# Side-chain swaps in a minibinder against a Flavobacteriaceae N-acetyltransferase

## The starting design

The starting design is an 87-residue minibinder that sets three helices against an N-acetyltransferase from Flavobacteriaceae. All structures and outcomes here come from a structural model, so they are plausible predictions that no measurement has confirmed.

Target sequence: MKLQKFTDIDFPNYFQLVNNEQVMEMITERSIQFGEAKKDYQELLENNSIASNFGSFKILDVISNEFIGLAKLEIKDKDSNEAEIGYMILPQYWGKGIGSAVAKELLEMAVAQTSINKLNAIIDPKNLASRKILINNGFVSKEFIDFDGLPGELLEFKI

Starting binder sequence: LRRRRREERLLELLLEDFERRFRRVYRLLEERGVSLSFSFFLRYREHFLRRYDDISSSLRRRLRRRQRDFFDTFYAANGGRRRRERQ

The two are predicted to dock like this:
Amino acid sequence: MKLQKFTDIDFPNYFQLVNNEQVMEMITERSIQFGEAKKDYQELLENNSIASNFGSFKILDVISNEFIGLAKLEIKDKDSNEAEIGYMILPQYWGKGIGSAVAKELLEMAVAQTSINKLNAIIDPKNLASRKILINNGFVSKEFIDFDGLPGELLEFKI
Amino acid sequence: LRRRRREERLLELLLEDFERRFRRVYRLLEERGVSLSFSFFLRYREHFLRRYDDISSSLRRRLRRRQRDFFDTFYAANGGRRRRERQ
Repeated sequence: MKLQKFTDIDFPNYFQLVNNEQVMEMITERSIQFGEAKKDYQELLENNSIASNFGSFKILDVISNEFIGLAKLEIKDKDSNEAEIGYMILPQYWGKGIGSAVAKELLEMAVAQTSINKLNAIIDPKNLASRKILINNGFVSKEFIDFDGLPGELLEFKI
Repeated sequence: LRRRRREERLLELLLEDFERRFRRVYRLLEERGVSLSFSFFLRYREHFLRRYDDISSSLRRRLRRRQRDFFDTFYAANGGRRRRERQ
């Protein structure tokens, strides 16, 4: 697979992900409708403008160029020394090791950036697939947090 | 008209409750040196809304919109990139 930044023309790919109830089950527990998705997509594009090597990326098949999902290496602003990783994968590509490959690629991209000294992720601790992927890639579970009844686990990778 | 007024009052109460609770969860992130992110906001917003599964779909949509407006302002005030985008 390969990663390319989302651009203005890629909204249909983004919408395919967030309008899918299975994809969004572990995030919002609902699909996101067109109007809300358009608004959210503008925020994605604005975050992508912060720095060329950070933001949200299309996950594409190297050969077919088929859209697989979204990978995120997000910073708050251009002065940040910490980044958050994440990904969303279309259901037909689940169970093929793609999540693990994406997490590894995001980690390698972050390590290549001299400005970043830490990666973090906050997941639902019951998301065992994501948790296993992060730990296998060298993230350390730091803390279990109760966000007003929303369970969270903070995982960290120090570069 | 009476239903509309009641729904508007409910909307404001839910938004105020959301803002108070969101400030609390933000403090948990801040204490740990973790940056506030849009993805965290989305997760928490839906978690908050699950408490109110009996409100109309119209009211739910309006509340999501207002919670997003709050987030945009809150994020900008806490040194995020969104304040720069409103120039």

Binder helix 1 rests V25, L28 and L29 on target F147, flanked by salt bridges from R21 to target D148 and from R32 to target E143. In the following loop, V34 lies against target L154, while S35 and S37 hydrogen-bond to target E82 and E84.

Helix 2 spans two target loops. Its Y44, H47 and R51 engage the loop around target D148, and its E46 and R50 pair with target R30 and E29. Helix 3 runs past target K39, D40 and E43.

Every swap is in the binder. Each candidate is built on and compared with the incumbent, the best design so far.

## L28F and V34T

The predicted effect of L28F with V34T is strongly negative. In the incumbent, binder L28 sits on target F147 and binder V34 on target L154. A bulkier ring at the first site or a hydroxyl at the second could disturb these hydrophobic contacts, but the model cannot place this candidate reliably, so the cause stays open.

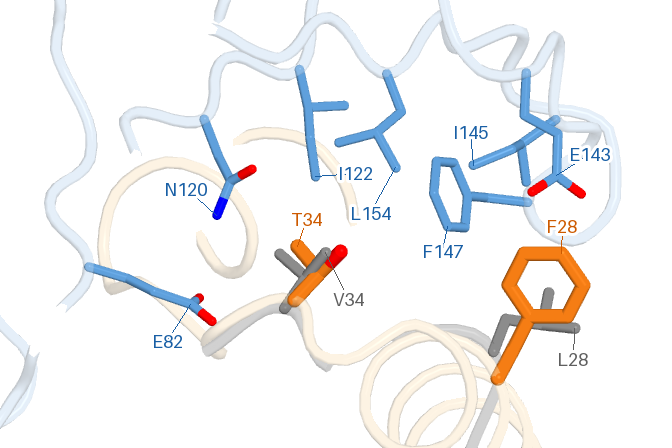
V34T and L28F near target I122, F147 and L154, with old side chains in gray, new ones in orange and target residues in blue. These views use one predicted model apiece and draw its polar contacts as dashes; a bond that most other predictions lack is treated as absent in the text.

## S35N and R50E

With S35N and R50E, predicted binding is weaker. Binder N35 still touches target K76 but lacks the serine's backbone hydrogen bond to target E82. Binder E50 gives up the salt bridge to target E29, whose charge it now shares, and binder E46 loses its pairing with target R30. A new salt bridge from binder R43 to target D124 apparently does not compensate.

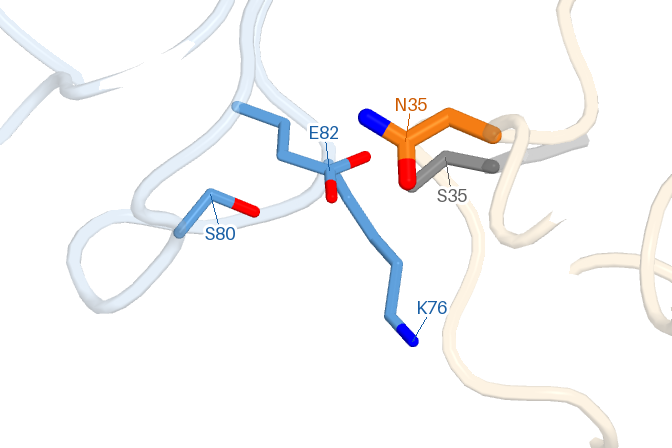
S35N beside target K76, S80 and E82.

## E46D and Y75L

Swapping in E46D and Y75L leaves predicted binding about the same. The shorter binder D46 still contacts target T28 and forms the salt bridge with target R30, which suggests that either acid can serve here. Binder Y75 only grazes target K76, so little is lost when leucine makes no lasting contact. The incumbent stays.

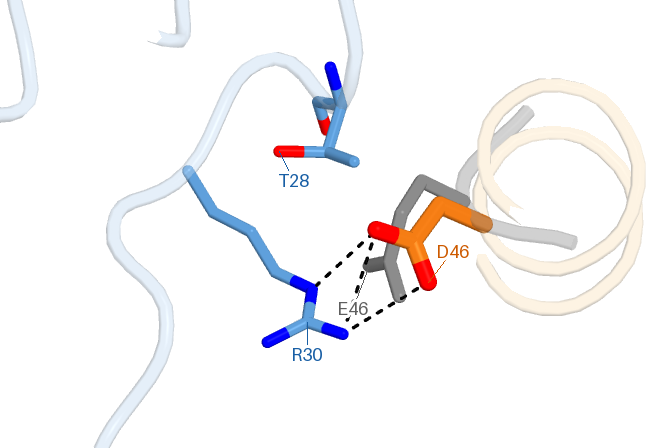
E46D with target T28 and R30.

## R68L and D72R

The candidate carrying R68L and D72R is predicted to bind more tightly. Binder D72 sits close to target E43, acid against acid, and arginine turns that repulsion into a salt bridge. Binder L68 surrenders the old arginine's bridges to target D40 and E43 and only brushes target K39 and D40, but it also removes a positive charge from beside that lysine.

Better charge matching is a likely explanation, though neither swap is tested alone. Both carry forward into the new incumbent.

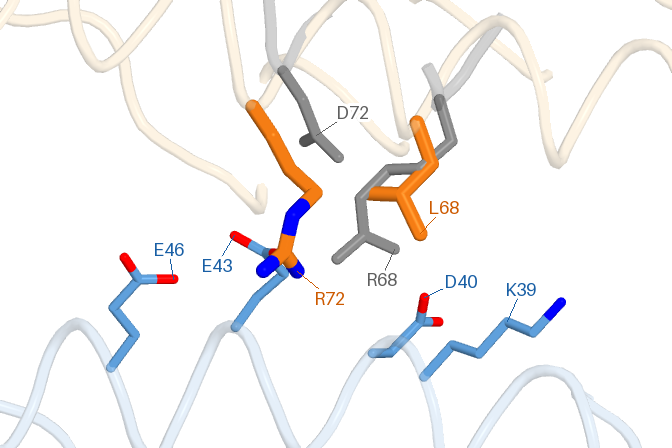
R68L and D72R facing target K39, D40, E43 and E46.

## R32E and R50E

Together, R32E and R50E are predicted to destabilize the complex greatly. Binder R32 and R50 form salt bridges with target E143 and E29, and both swaps put an acid opposite an acid. E32 keeps some packing, on target I145 and L154, while E50 hardly reaches the target. As in the earlier R50E candidate, binder E46 also loses target R30, so the damage may spread to neighbouring pairs.

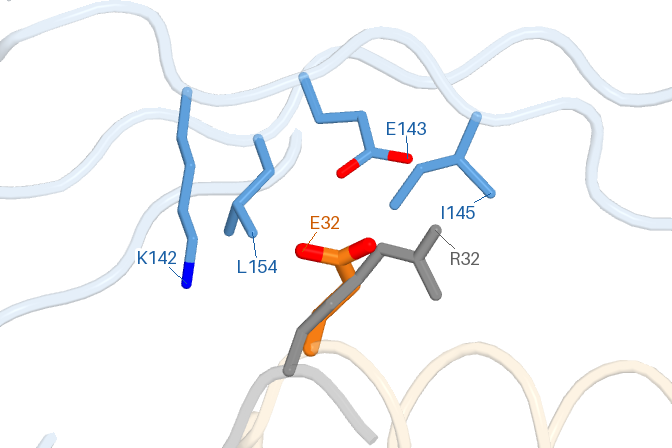
R32E among target K142, E143, I145 and L154.

## E46R and R82T

Predicted binding is much weaker with E46R and R82T. Arginine at binder position 46 cannot pair with target R30 as the glutamate does, and instead reaches target I27 and the backbone of target E25. The binder shifts, and its S35 loses target K76 and E82. Position 82 is marginal before and after, making the charge reversal the likelier cause.

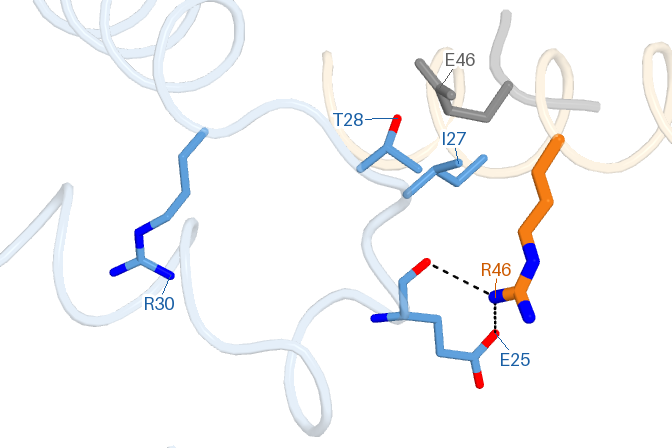
E46R near target E25, I27, T28 and R30.

## R51K and G79F

R51K combined with G79F has a negative predicted effect. Binder K51 preserves the salt bridge to target D148 but not the hydrogen bond to its backbone; arginine's broad guanidinium group may be better suited to making both. Binder F79 packs against target K76, which glycine scarcely touches, yet replacing a flexible loop glycine may carry its own cost.

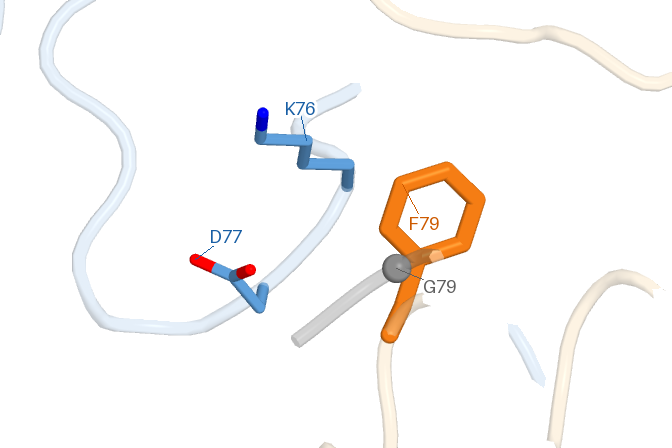
G79F next to target K76 and D77.

## Y44A and R51Y

The Y44A and R51Y candidate is predicted to bind far more weakly. Binder Y44 hydrogen-bonds to target D148 and packs on both it and target L150, whereas alanine only skims L150. Binder Y51 retains neither the salt bridge nor the backbone hydrogen bond to target D148. Both swaps loosen the hold on the same loop, which plausibly explains the size of the loss.

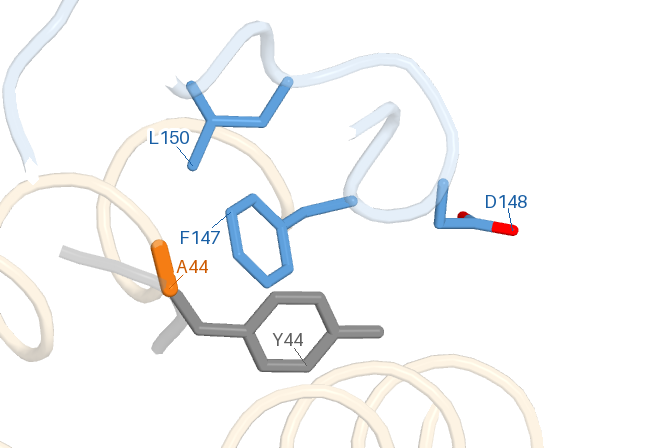
Y44A with target F147, D148 and L150.

## V34H and G79E

For V34H with G79E, the predicted effect is large and negative. Binder H34 keeps the valine's contact with target L154 and adds target N120, but neighbouring binder S35 loses target K76 and E82. Binder E79 remains at the fringe of target K76, without a salt bridge. One reading is that the larger histidine displaces the binder loop, though the glycine swap may contribute.

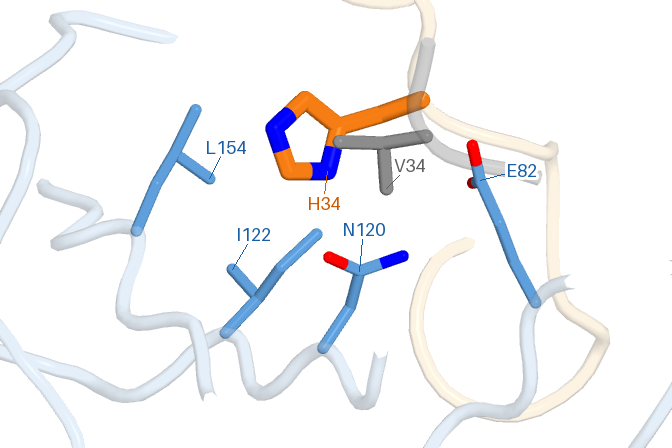
V34H among target E82, N120, I122 and L154.

## R43D and E46R

R43D and E46R are predicted to destabilize the complex severely. Binder R43 lies along target I27 and donates a hydrogen bond to the backbone of target P151; the short, acidic aspartate does neither. Binder R46 trades the salt bridge with target R30 for one with target E25, and the binder again moves. The replacement pairing seems unable to preserve the original fit.

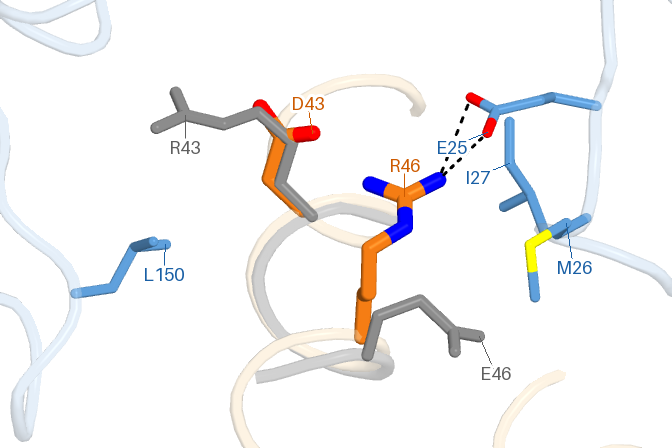
R43D and E46R near target E25, M26, I27 and L150, with the old binder superposed on the new pose.

## R21T and E46T

Predicted binding falls sharply with R21T and E46T. Binder T21 still touches target D148 and binder T46 touches target T28, but the salt bridges to target D148 and R30 are gone. Threonine is short and neutral, so the result probably reflects lost charge pairing at one or both sites.

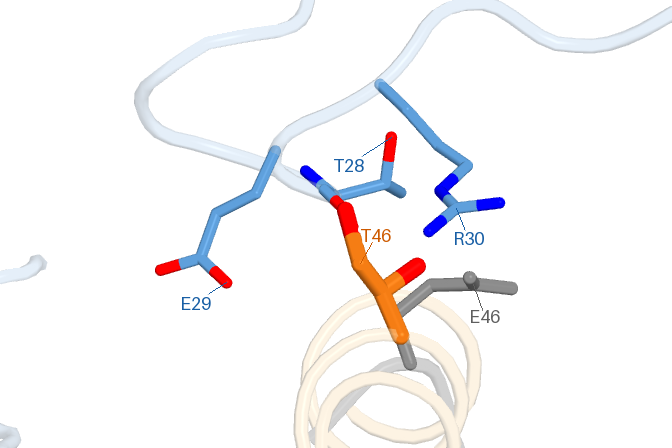
E46T beside target T28, E29 and R30.

## R24K and Y75P

R24K with Y75P has essentially no predicted effect. In the incumbent, binder R24 forms a salt bridge with target D148, and binder Y75 packs on target K76 and hydrogen-bonds to its backbone. Neither replacement holds a stable contact. These interactions therefore look dispensable, consistent with the earlier Y75L candidate, and the incumbent is retained.

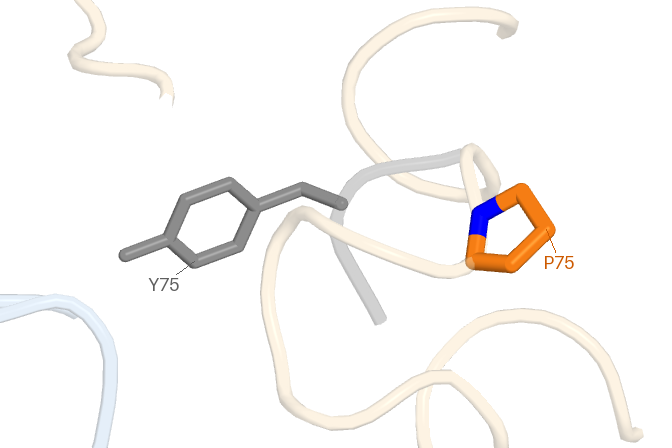
Y75P, with the old binder superposed on the new pose and no target residue near enough to draw.

## F38N and L42Y

With F38N and L42Y, the binder is predicted to bind more weakly. Binder N38 exchanges the ring's packing on target D40 and E43 for a hydrogen bond to E43. Binder Y42 reaches further than leucine, packing on target T28, I32 and D40 and hydrogen-bonding to the last. Meanwhile the binder loop loses its contacts with target L154, E82 and E84, which may outweigh these local gains.

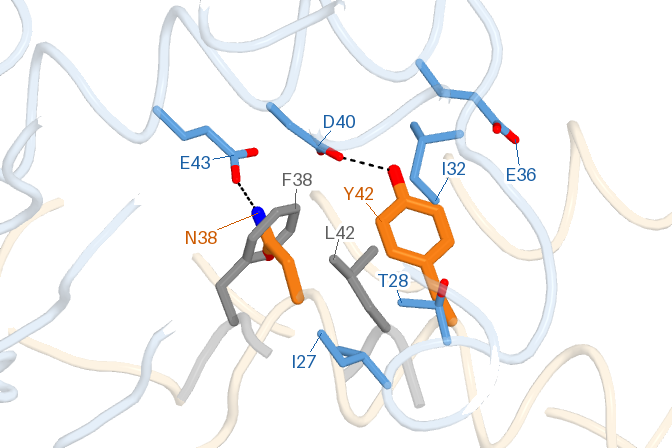
L42Y and F38N among target I27, T28, I32, E36, D40 and E43.

## V34Y and L68Y

Introducing V34Y and L68Y makes predicted binding weaker. Binder Y34 extends the valine's contact with target L154 to N120 and I122, and binder Y68 adds a hydrogen bond to target E43. However, binder S35 loses its hydrogen bond to target E82, as it does with histidine at position 34. A ring here may gain contact at the expense of the loop's fit.

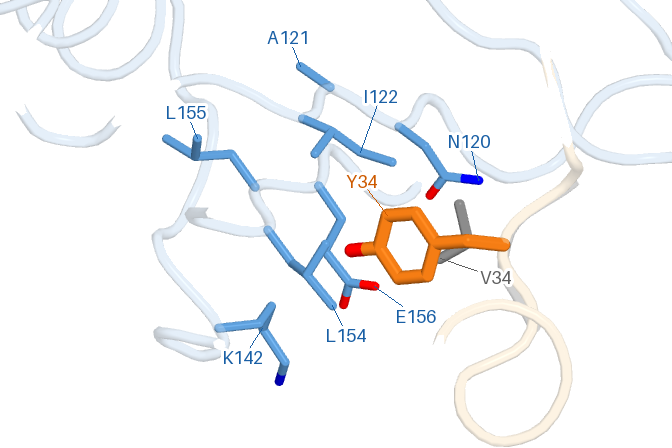
V34Y near target N120, I122, L154 and E156.

## F40L and F71R

F40L and F71R are predicted to stabilize the complex. Binder L40 keeps the phenylalanine's contact with target F147 and adds target I122, suggesting that a branched aliphatic side chain suits this hydrophobic patch. Binder F71 is only at the edge of target E43, whereas arginine forms a salt bridge with it.

New hydrogen bonds also link binder Y26 to target K76 and the backbone of binder F38 to target E74. The gain cannot be assigned to either swap alone, and this candidate becomes the incumbent.

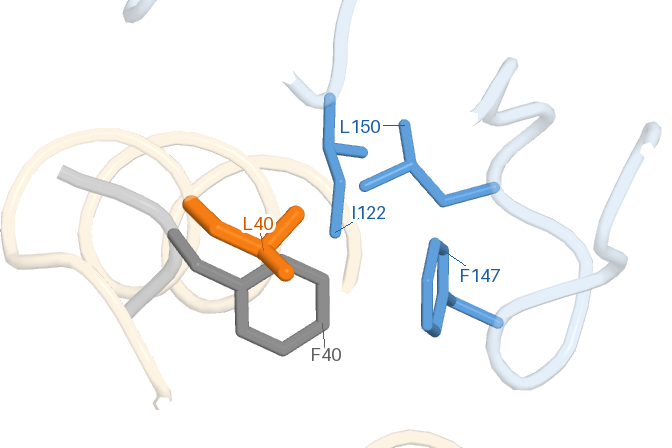
F40L with target I122, F147 and L150.

## E46S and R64Y

The predicted effect of E46S with R64Y is strongly negative. Binder S46 hydrogen-bonds to the backbone of target T28 but has no charge to offer target R30. Binder Y64 packs on target E36 and removes an arginine from beside target R30, which ought to ease repulsion. The lost salt bridge is thus the more probable cause, in line with the other non-acidic residues at position 46.

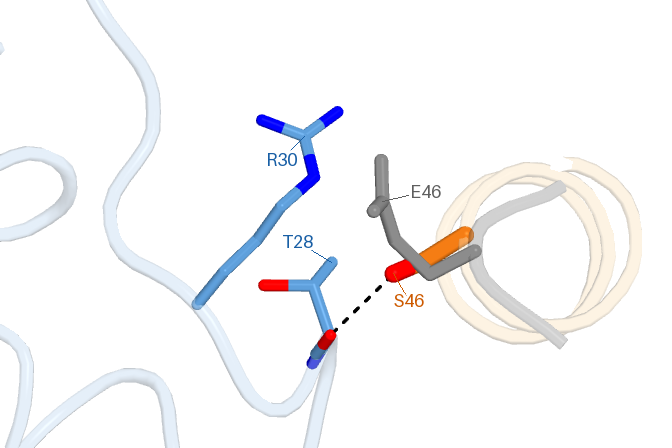
E46S beside target T28 and R30.

## S37H and L68Y

The S37H and L68Y candidate is predicted to bind more weakly. Binder H37 moves the serine's hydrogen bond from target E84 to E74, while binder S39 picks up E84. In place of the leucine's packing on target K39 and E43, binder Y68 hydrogen-bonds to E43 and the K39 backbone. Binder Y26 loses target K76, but the contacts do not clearly explain the decline.

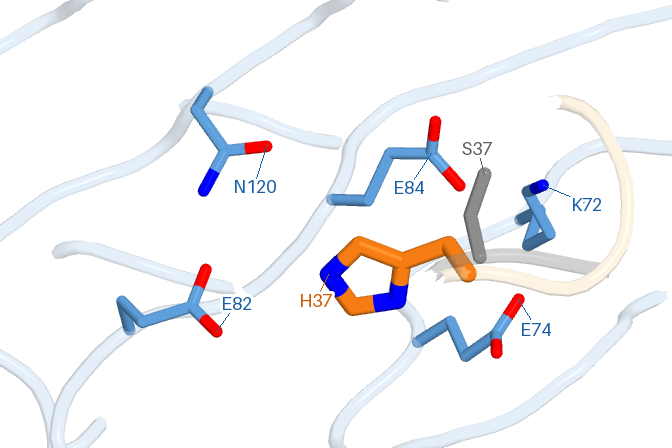
S37H among target K72, E74, E82, E84 and N120.

## Y44H and R82H

With Y44H and R82H, predicted binding is far weaker. The model finds no dependable placement, so the new contacts are unknown. Binder R82 has no persistent contact to lose, which points toward position 44. Histidine, like alanine, may be too short to reproduce the tyrosine's hydrogen bond to target D148 and its packing on target L150.

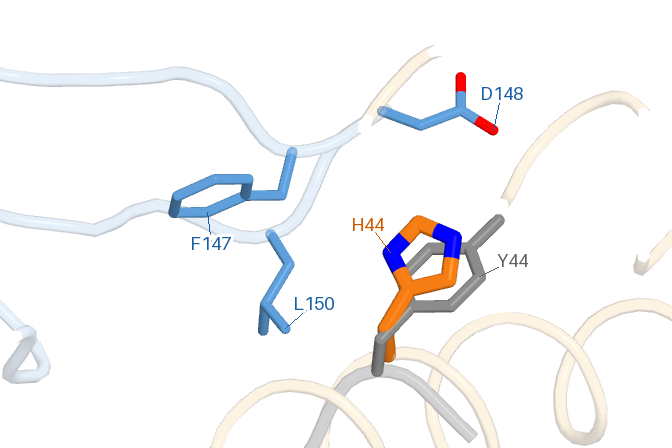
Y44H near target F147, D148 and L150.

## The final design

The best design carries R68L, D72R, F40L and F71R. It is predicted to bind much more tightly than the starting design, and its interface is modelled with confidence.

Final binder sequence: LRRRRREERLLELLLEDFERRFRRVYRLLEERGVSLSFSLFLRYREHFLRRYDDISSSLRRRLRRRQLDFRRTFYAANGGRRRRERQ

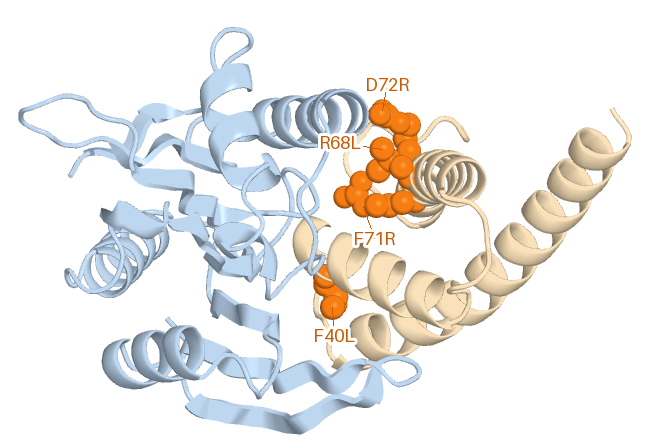
The final complex, with the target in pale blue, the binder in pale orange and side chains that differ from the start as orange spheres.

## What this target wants from a binder

Because swaps come in pairs, preferences at single positions are inferences. The predictions favor a hydrophobic core over target F147, I122 and L154, supplied by binder V25, L28, L29, V34 and L40. They also favor a firm hold on the target D148 loop, with tyrosine at binder position 44 and arginines at 21 and 51, and with R43 reaching the backbone of target P151.

Around this core, the predictions favor matched charges. An acid at binder position 46, glutamate or aspartate, meets target R30. Arginines at binder positions 32 and 50 meet target E143 and E29, and those at 71 and 72 meet target E43, with leucine alongside at 68. Binder positions 24 and 75 appear tolerant.

The predictions disfavor removing the acid at binder position 46, shortening Y44, or placing acids at 32, 43 or 50. They also argue against tyrosine at 68 and larger side chains at loop positions 34, 35 and 37. Extra contacts tend not to help when they cost the binder loop its hydrogen bonds to target E82 and E84.